# Fitting an antibody to a DUF59 domain

The site on this DUF59 domain-containing protein from Alphaproteobacteria posed a problem of mixed chemistry. Small nonpolar side chains lay along its helices, among many acidic groups and an arginine. A binder had to cover the nonpolar surface while offering partners to any charges it shielded from water.

Target sequence: MAQRQVEAIVAAIADIYGAPNESGMLCCTLEAVNAGGTDVSIQVMADSINISPYPYSEEPLTRLELSGALEELEDMELELVDWDANAFATVGTAGNEPVDVARLVDETFTKVLGCDAGYDPRATTEDLG

Starting antibody Fv: VH: QVQLQQSGPGLVKPSQTLSLTCGISGDSVDSKRAAWNWLRQSPSRGLEWLGRTYYKKRWHNDYAVSMKSRITINPDTSRNQFSLQLNSVTPEDTAVYYCARAYLSVGDGSVTYIEVWGRGTLVTVSS VL: QSVLTQPPSASGTPGQRVTISCSGSSSDDDILNVNWYQQVPGKPPKLLIYYNMLRHSGVSDRFSGSKSGTSASLAISGLQSEDEADYYCEAWDTSNGDIVFGGGTKLTVL

Predicted starting complex, target first:
């Protein structure tokens, strides 16, 4: 059960979806070390997440589906925004509740970026404006 | 903006069936992001959840364990409403009854919270 | 856990910070996904906090929620006279599949 990680991620991204982010320029970077010892990150913005590194050549929404990251998130509305094979992937999350975005981030860390079930995401928030 | 309009009689005799209806505007009763709840409140028991209906791949009904033998909640997609029937009422069923919309999370709906409450209907069970 | 325990009352003066606790049964290890509601007399409940700490749209940042193990807390800072109301916690009872509410806390602003 990923309950602890999802709770931590919700706490870290809450300001992205509230009054502190009137400009829309706040970004929360969540960092972890995967099971292979690689540094991985997901950045959360008001309408999107950015996955870096994205070590795949497949279209990001296809990779999310194939990895099983979307199995617990059926009917979640996602949009492909931009990506570069083996570099990054940006996925649009507009219209989703913060808790469901946090669940997507957790599934992406474990199913796509190779983190084990006990991973510990570190969060930093900055204004990109 | 979601709004809920409750209707139904305010007085019911013991042993009869309490029937209430909740009309929905600003959303659909078959929304995959919503569960449609009935609750009640009385001075002696406080706030109680009675049950819910929602659509995820098929219609689901969940009822409070204490109410399971007497309760039915039905959606009506053609009228965009949902109903409560509570059988064999006693004076202990006297309460303000609320219909409510709760958010259901994507996937299995494991995260839920009640966002919109109806105004409430006082139902008195008395001879 | 099938019971959420709240103190029956709480009080404070304008400008103070008050907290309202919500505790699960001693037979359960953790409380999950706690929601908080405010009820002004004569009105239906209103969602304040969901998923332990997220504020519902339009809710003042004077309200905050937190959770630790078997208990959750609602905090109100900068207490105002309009905060006088009943406050309920709510959580999912995994053993029964029921949504359960605490008994409520009547907050008085002195």
């Amino acid at each position: 059960m990923a309950q602890r990680q999802v709770e931590a991620i919700v706490a870290a991204i809450a300001d992205i979806y509230g009054a502190p982010n009137e400009s829309g320029m706040l970004c929360c970077t969540l960092e972890a070390v995967n099971a292979g010892g690689t540094d991985v990150s997901i950045q959360v913005m008001a309408d999107s997440i950015n996955i870096s590194p994205y070590p795949y050549s497949e279209e990001p929404l296809t990779r999310l589906e194939l990895s099983g990251a979307l199995e617990e998130l059926e009917d979640m509305e996602l949009e492909l925004v931009d990506w570069d094979a083996n570099a990054f992937a940006t996925v649009g999350t507009a219209g989703n509740e913060p808790v469901d975005v946090a669940r997507l981030v957790d599934e992406t860390f474990t199913k796509v970026l190779g983190c084990d079930a006990g991973y510990d995401p570190r969060a930093t928030t900055e204004d990109l404006g | 903006q979601v709004q809920l309009q409750q209707s139904g009689p305010g007085l019911v005799k013991p042993s009869q069936t309490l029937s209430l209806t909740c009309g929905i505007s600003g959303d659909s009763v078959d929304s995959k992001r919503a569960a449609w709840n009935w609750l009640r409140q009385s001075p002696s028991r406080g706030l109680e959840w009675l049950g819910r209906t929602y659509y995820k791949k098929r219609w689901h009904n969940d009822y409070a364990v204490s109410m399971k033998s007497r309760i039915t909640i039905n959606p009506d997609t053609s009228r965009n409403q949902f109903s409560l029937q509570l059988n064999s009422v006693t004076p202990e069923d006297t309460a303000v009854y609320y219909c409510a919309r709760a958010y259901l999370s994507v996937g299995d709906g494991s995260v839920t919270y009640i966002e919109v409450w109806g105004r409430g209907t006082l139902v008195t069970v008395s001879s | 856990q099938s019971v959420l325990t709240q103190p029956p009352s709480a009080s404070g003066t304008p400008g103070q910070r008050v907290t309202i606790s919500c505790s699960g049964s001693s037979s359960d290890d953790d409380i999950l996904n706690v929601n908080w509601y405010q009820q002004v007399p004569g009105k239906p409940p209103k969602l304040l906090i969901y998923y332990n700490m997220l504020r519902h749209s339009g809710v003042s940042d004077r309200f905050s929620g937190s959770k630790s193990g078997t208990s959750a807390s609602l905090a109100i800072s900068g207490l105002q006279s309009e905060d006088e109301a009943d406050y309920y916690c709510e959580a999912w009872d995994t053993s029964n599949g029921d949504i359960v509410f605490g008994g409520g806390t009547k907050l008085t602003v002195l």

Every structure was modelled, and every effect on binding was predicted from those models rather than measured. Binder residues are marked HC (heavy chain) or LC (light chain), and unmarked residues belong to the target. Numbering is sequential along each chain. Each design was built from and compared with the best so far, called the working design.

## HC CDR1 and CDR2

HC K56R replaced a lysine that had no lasting contact with the target. The substitution was predicted to be deleterious. Arginine found no partner either, so the contacts left the result unexplained.

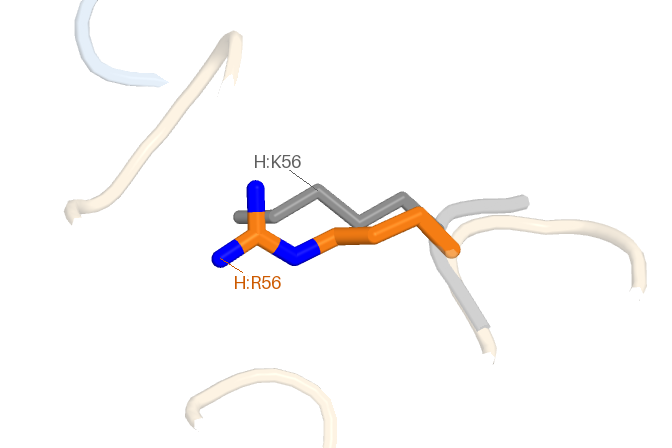
HC K56R is shown with the old side chain gray and the new one orange; target residues, blue in close-ups, are too distant to appear. Here and below, any dashes link polar atoms that lie close in one sampled model; the text goes by what most predictions agree on, which may be fewer bonds.

HC K32T shortened a side chain that rested against Asp75, and was predicted to be neutral. Threonine only grazed Asp75, but HC Arg33 and HC Lys56 formed salt bridges to it, perhaps compensating.

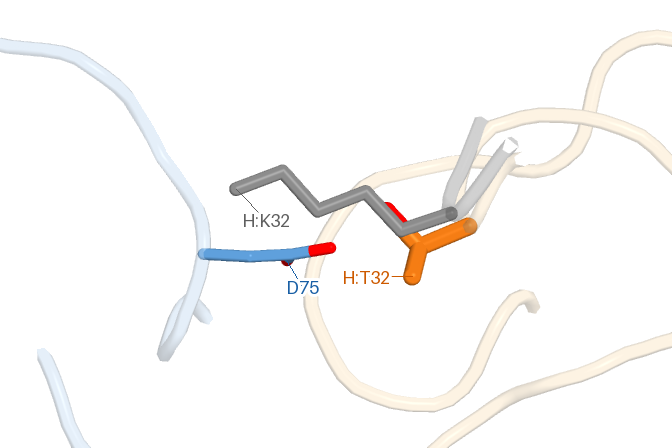
HC K32T is shown beside Asp75.

## HC CDR3 and its surroundings

HC S105W+V106Y changed a serine hydrogen-bonded to Arg103 and a valine nestled against Leu73, Met76 and Asp100, whose backbone bonded to Asp100 and Arg103. By the model, this design was far less likely to bind. It could not be placed reliably on the target, possibly because two aromatic rings were too bulky here.

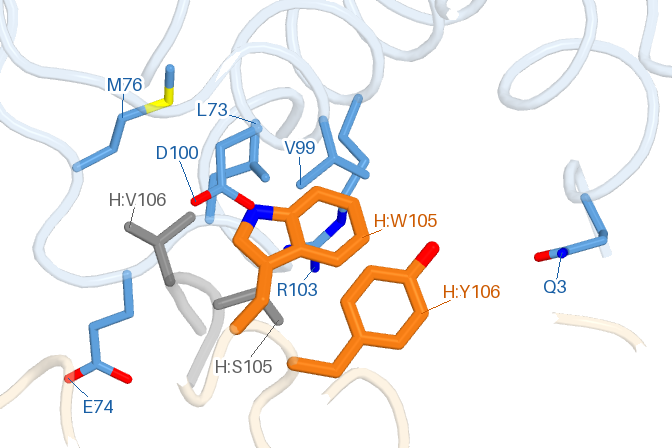
HC S105W+V106Y is overlaid on the earlier pose, near Leu73, Met76, Asp100 and Arg103.

HC V106T + LC M53L made the same valine polar and replaced a methionine lying across Val10, Ala11 and Ala14. The predicted effect was neutral. Threonine merely brushed Glu72 and Arg103, and leucine retained only Ala11. New bonds from HC Lys56 to Asp75 and HC Ser105 to Asp100 may have offset the reduced packing.

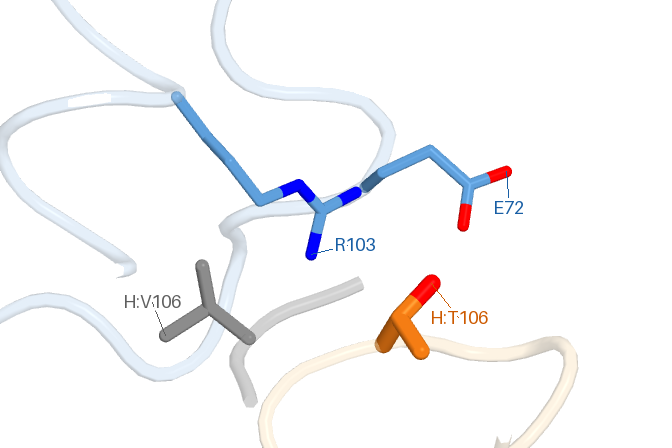
HC V106T is shown near Glu72 and Arg103, with the old binder overlaid on the new pose.

HC R33K+L104I altered an arginine bonded to the Asp75 backbone and a leucine with no steady contact. The model found binding about as likely as before. Lysine bonded to the Gly95 backbone instead, suggesting that this position could exchange partners, while isoleucine stayed unengaged.

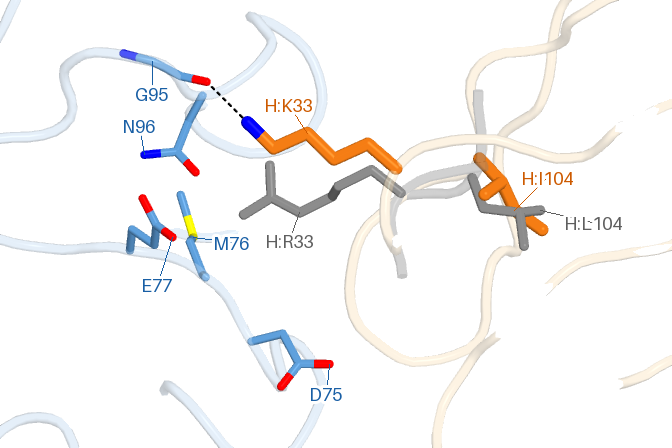
HC R33K+L104I is shown with Asp75, Met76 and Gly95.

HC S110R lengthened a serine that scarcely reached Arg103. It was predicted to be neutral. The new arginine formed a salt bridge with Glu72 but also approached the positive Arg103, so attraction and repulsion may have cancelled.

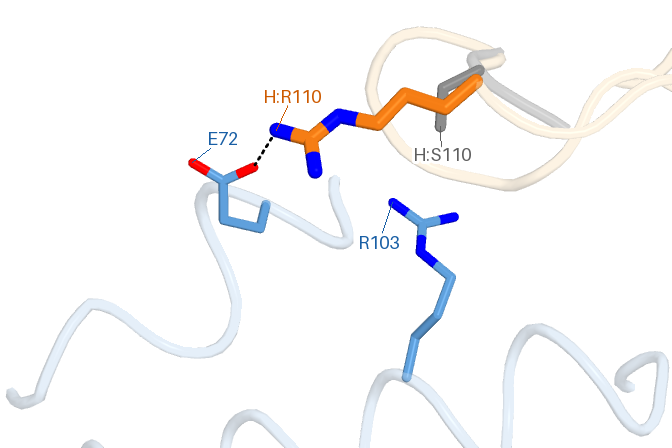
HC S110R is shown with Glu72 and Arg103.

HC V106T+D108Q changed the valine on Leu73, Met76 and Asp100, along with an aspartate that paired with Arg103 and lay near Glu72. The prediction was strongly deleterious. Threonine touched Leu73 and bonded to Arg103, whereas glutamine hardly engaged the target. Since HC V106T had been tolerated in another pairing, the lost negative charge was a plausible cause, although HC D108Q was never tested alone.

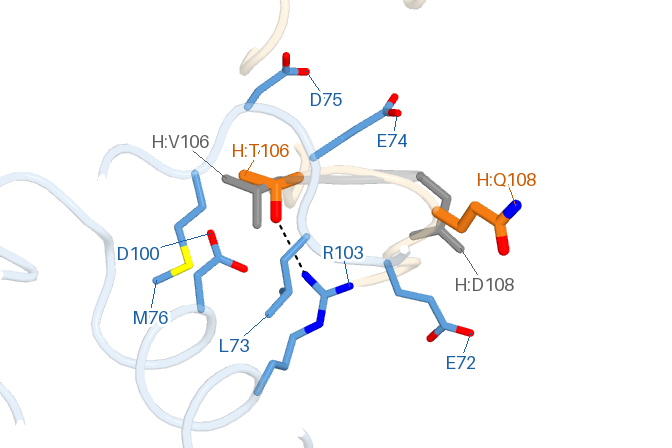
HC V106T+D108Q is shown near Glu72, Leu73, Asp100 and Arg103.

HC K32H+G107D replaced the lysine against Asp75 and a glycine joined to Glu74 by a backbone hydrogen bond. Binding became less likely, by the model. Histidine kept the Asp75 contact and aspartate formed a salt bridge with Arg103, but the backbone bonds to Glu74 and from HC Val106 to Arg103 disappeared. The added side chain may have rearranged the loop.

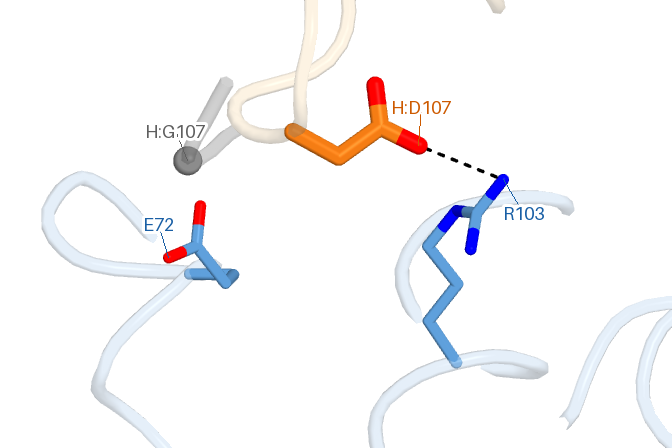
HC G107D is shown near Glu72 and Arg103, with the old binder overlaid on the new pose.

HC Y103H + LC Y51M exchanged two tyrosines. The first lay against Glu97 and bonded to Asp100; the second covered Val6, Glu7, Val10 and Val99. Together they were predicted to be deleterious. Histidine preserved its contacts, but methionine reached only Val10 and Val99, and HC Lys57 lost its salt bridge to Glu74. Poorer coverage of the helix may have contributed.

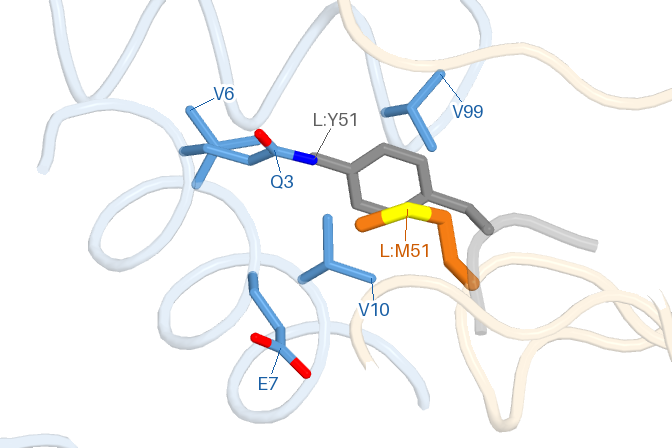
LC Y51M is shown with Val6, Glu7, Val10 and Val99.

HC S105E put an acid in place of the serine bonded to Arg103. The model judged this design far less likely to bind. No dependable pose emerged, but a longer, negative side chain might have fitted poorly near Asp100. The starting antibody remained the working design.

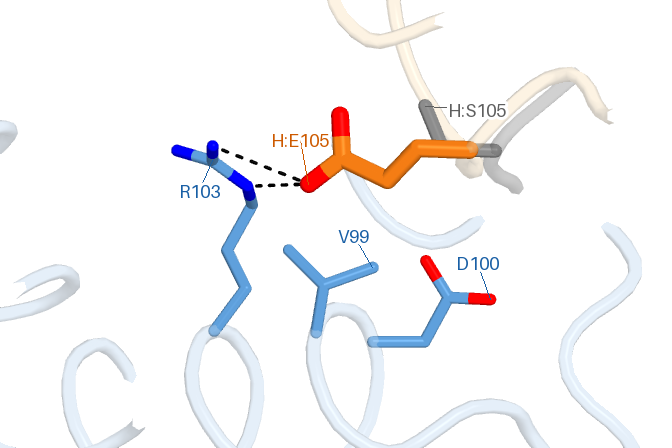
HC S105E is shown with Val99, Asp100 and Arg103.

## Loops facing the target helices

HC A34S + LC N33P changed an alanine without a steady contact and an asparagine hydrogen-bonded to Gln3. The pair was predicted to be beneficial and entered the working design. Serine remained unengaged, while proline settled against Gln3 and Glu7, and LC Asn52 gained a hydrogen bond to Glu7. Proline restricts backbone motion and may have steadied its loop, though neither substitution was isolated.

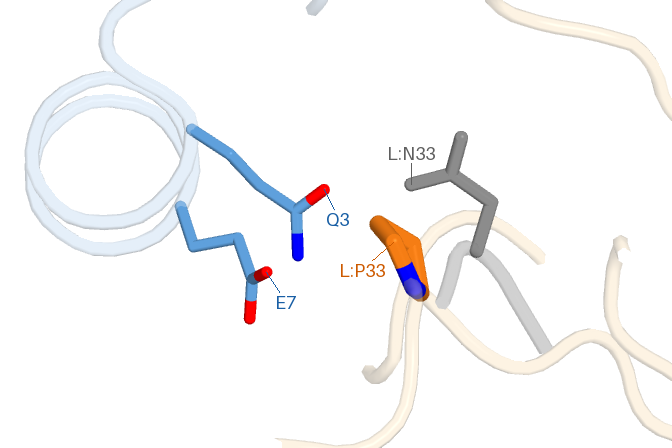
LC N33P is shown beside Gln3 and Glu7.

HC S105P + LC H56P replaced the serine bonded to Arg103 and a histidine with no regular partner. By the model, this design was more likely to bind, and both substitutions were kept. HC Pro105 pressed against Val99 and HC Val106 gained packing against Arg103, while LC Pro56 made no steady contact. The improvement came despite the loss of both the serine's hydrogen bond and the HC Asp108 salt bridge, so neither appeared essential. A compact residue at HC 105 may have suited the loop's shape, although the two prolines' effects could not be separated.

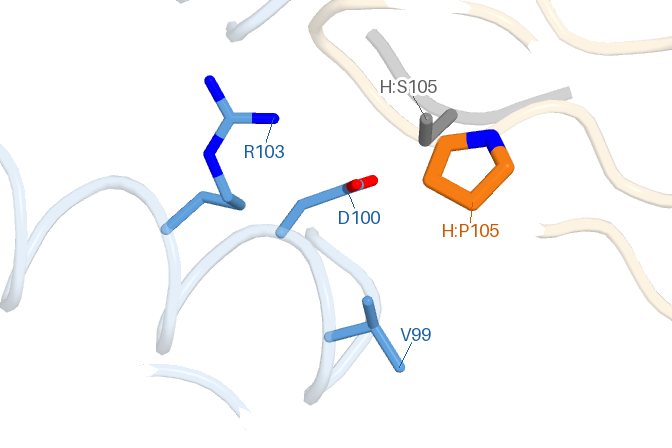
HC S105P is shown with Val99, Asp100 and Arg103.

## Around the acidic loops at Glu97 and Asp75

HC Y113W enlarged a tyrosine that by now only skimmed Glu97. Predicted to be beneficial, it joined the working design. Tryptophan lay against both Glu97 and Val99, and LC Tyr50 gained packing and a hydrogen bond with Glu97. The broader ring probably filled this part of the interface better.

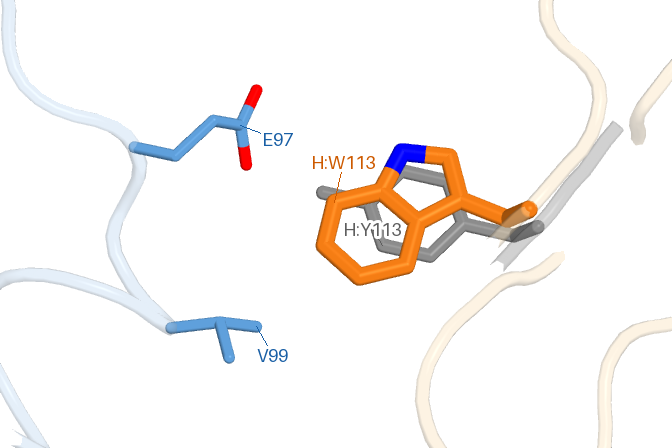
HC Y113W is shown beside Glu97 and Val99.

HC R33K, now alone, changed an arginine in glancing contact with Glu74, Asp75, Met76 and Asp100. The prediction was neutral. Lysine held no steady contact, suggesting that the arginine had contributed little.

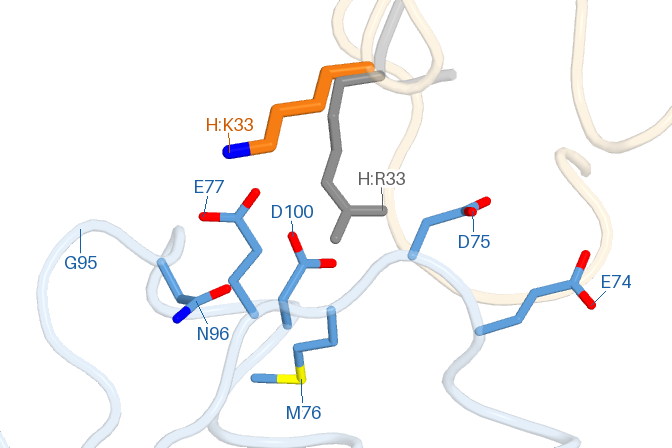
HC R33K is shown near Glu74, Asp75, Met76 and Asp100.

HC E115W + LC Y50H replaced a glutamate near the like-charged Glu97 and the framework tyrosine bonded to that residue. The design was much less likely to bind, by the model, and its placement was uncertain. Added bulk or loss of the tyrosine may have outweighed any relief of repulsion.

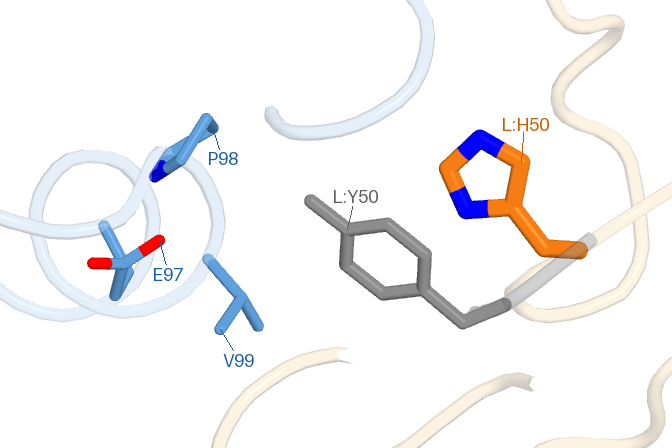
LC Y50H is shown with Glu97, Pro98 and Val99.

HC R33N+Y103K changed the loosely engaged arginine and the tyrosine that lay on Glu97 and Asp100 and hydrogen-bonded to the latter. The combination was predicted to be deleterious. Neither new residue held a contact, even though lysine complemented the site's charge. Loss of the ring and its hydroxyl seemed the likelier cause.

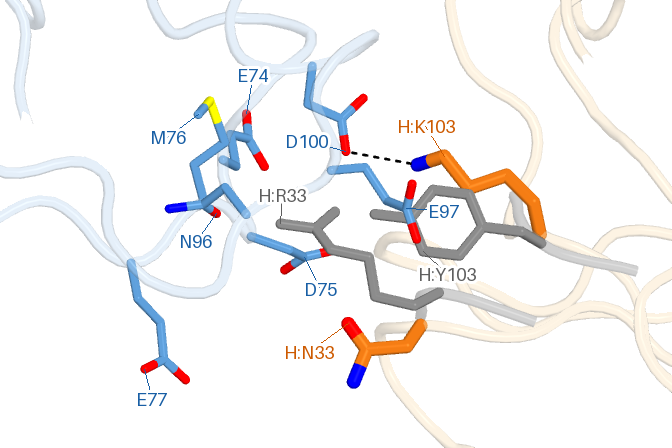
HC R33N+Y103K is shown near Asp75, Glu97 and Asp100.

LC D30N+Y50F neutralized an aspartate with no steady contact and removed the hydroxyl from the tyrosine on Glu97. The predicted effect was strongly deleterious. Neither replacement engaged the target, and HC Trp113 lost its packing against Glu97. The hydroxyl may have organized this region, though an indirect effect of LC D30N could not be excluded.

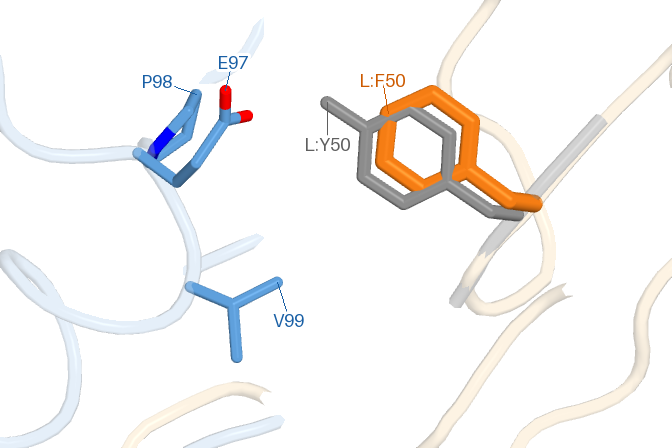
LC Y50F is shown with Glu97, Pro98 and Val99.

## The whole interface

The best design carried HC A34S+S105P+Y113W and LC N33P+H56P. By the model, it was far more likely to bind than the starting antibody, and its interface was predicted with confidence.

Final sequence: VH: QVQLQQSGPGLVKPSQTLSLTCGISGDSVDSKRSAWNWLRQSPSRGLEWLGRTYYKKRWHNDYAVSMKSRITINPDTSRNQFSLQLNSVTPEDTAVYYCARAYLPVGDGSVTWIEVWGRGTLVTVSS VL: QSVLTQPPSASGTPGQRVTISCSGSSSDDDILPVNWYQQVPGKPPKLLIYYNMLRPSGVSDRFSGSKSGTSASLAISGLQSEDEADYYCEAWDTSNGDIVFGGGTKLTVL

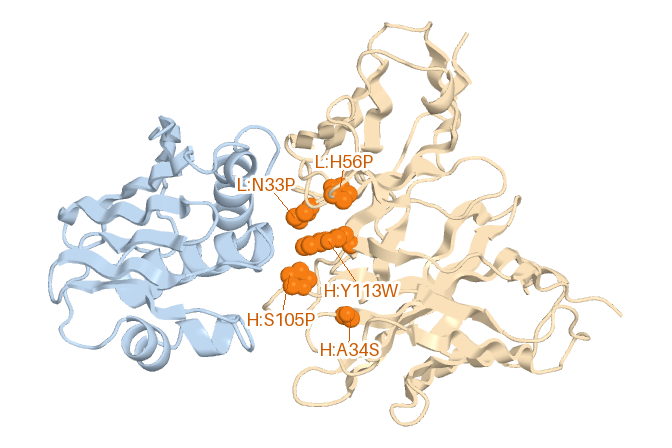
The final complex is shown with the target pale blue, the binder pale orange and the substituted side chains as orange spheres.

The predictions favored aromatic side chains around Glu97, Val99 and Asp100: tryptophan at HC 113 and hydrogen-bonding tyrosines at HC 103 and LC 50. Beside them, they favored compact residues, with proline at HC 105 and HC Val106 touching Leu73 while its backbone bonded to Asp100 and Arg103. Along the helix from Gln3 to Ala14, the preferred surface combined LC Tyr51 with the nonpolar LC Leu32, Pro33, Met53 and Leu54, while LC Asn52 and LC Lys67 supplied polar partners for Glu7.

The changes to avoid, mostly inferred from paired substitutions, were bulky rings at HC 105 and 106, acids at HC 105 or 107, HC V106T+D108Q, and replacement of the tyrosines at HC 103, LC 50 and LC 51. Despite the site's many charges, the predictions favored close packing and well-placed hydrogen bonds over additional salt bridges.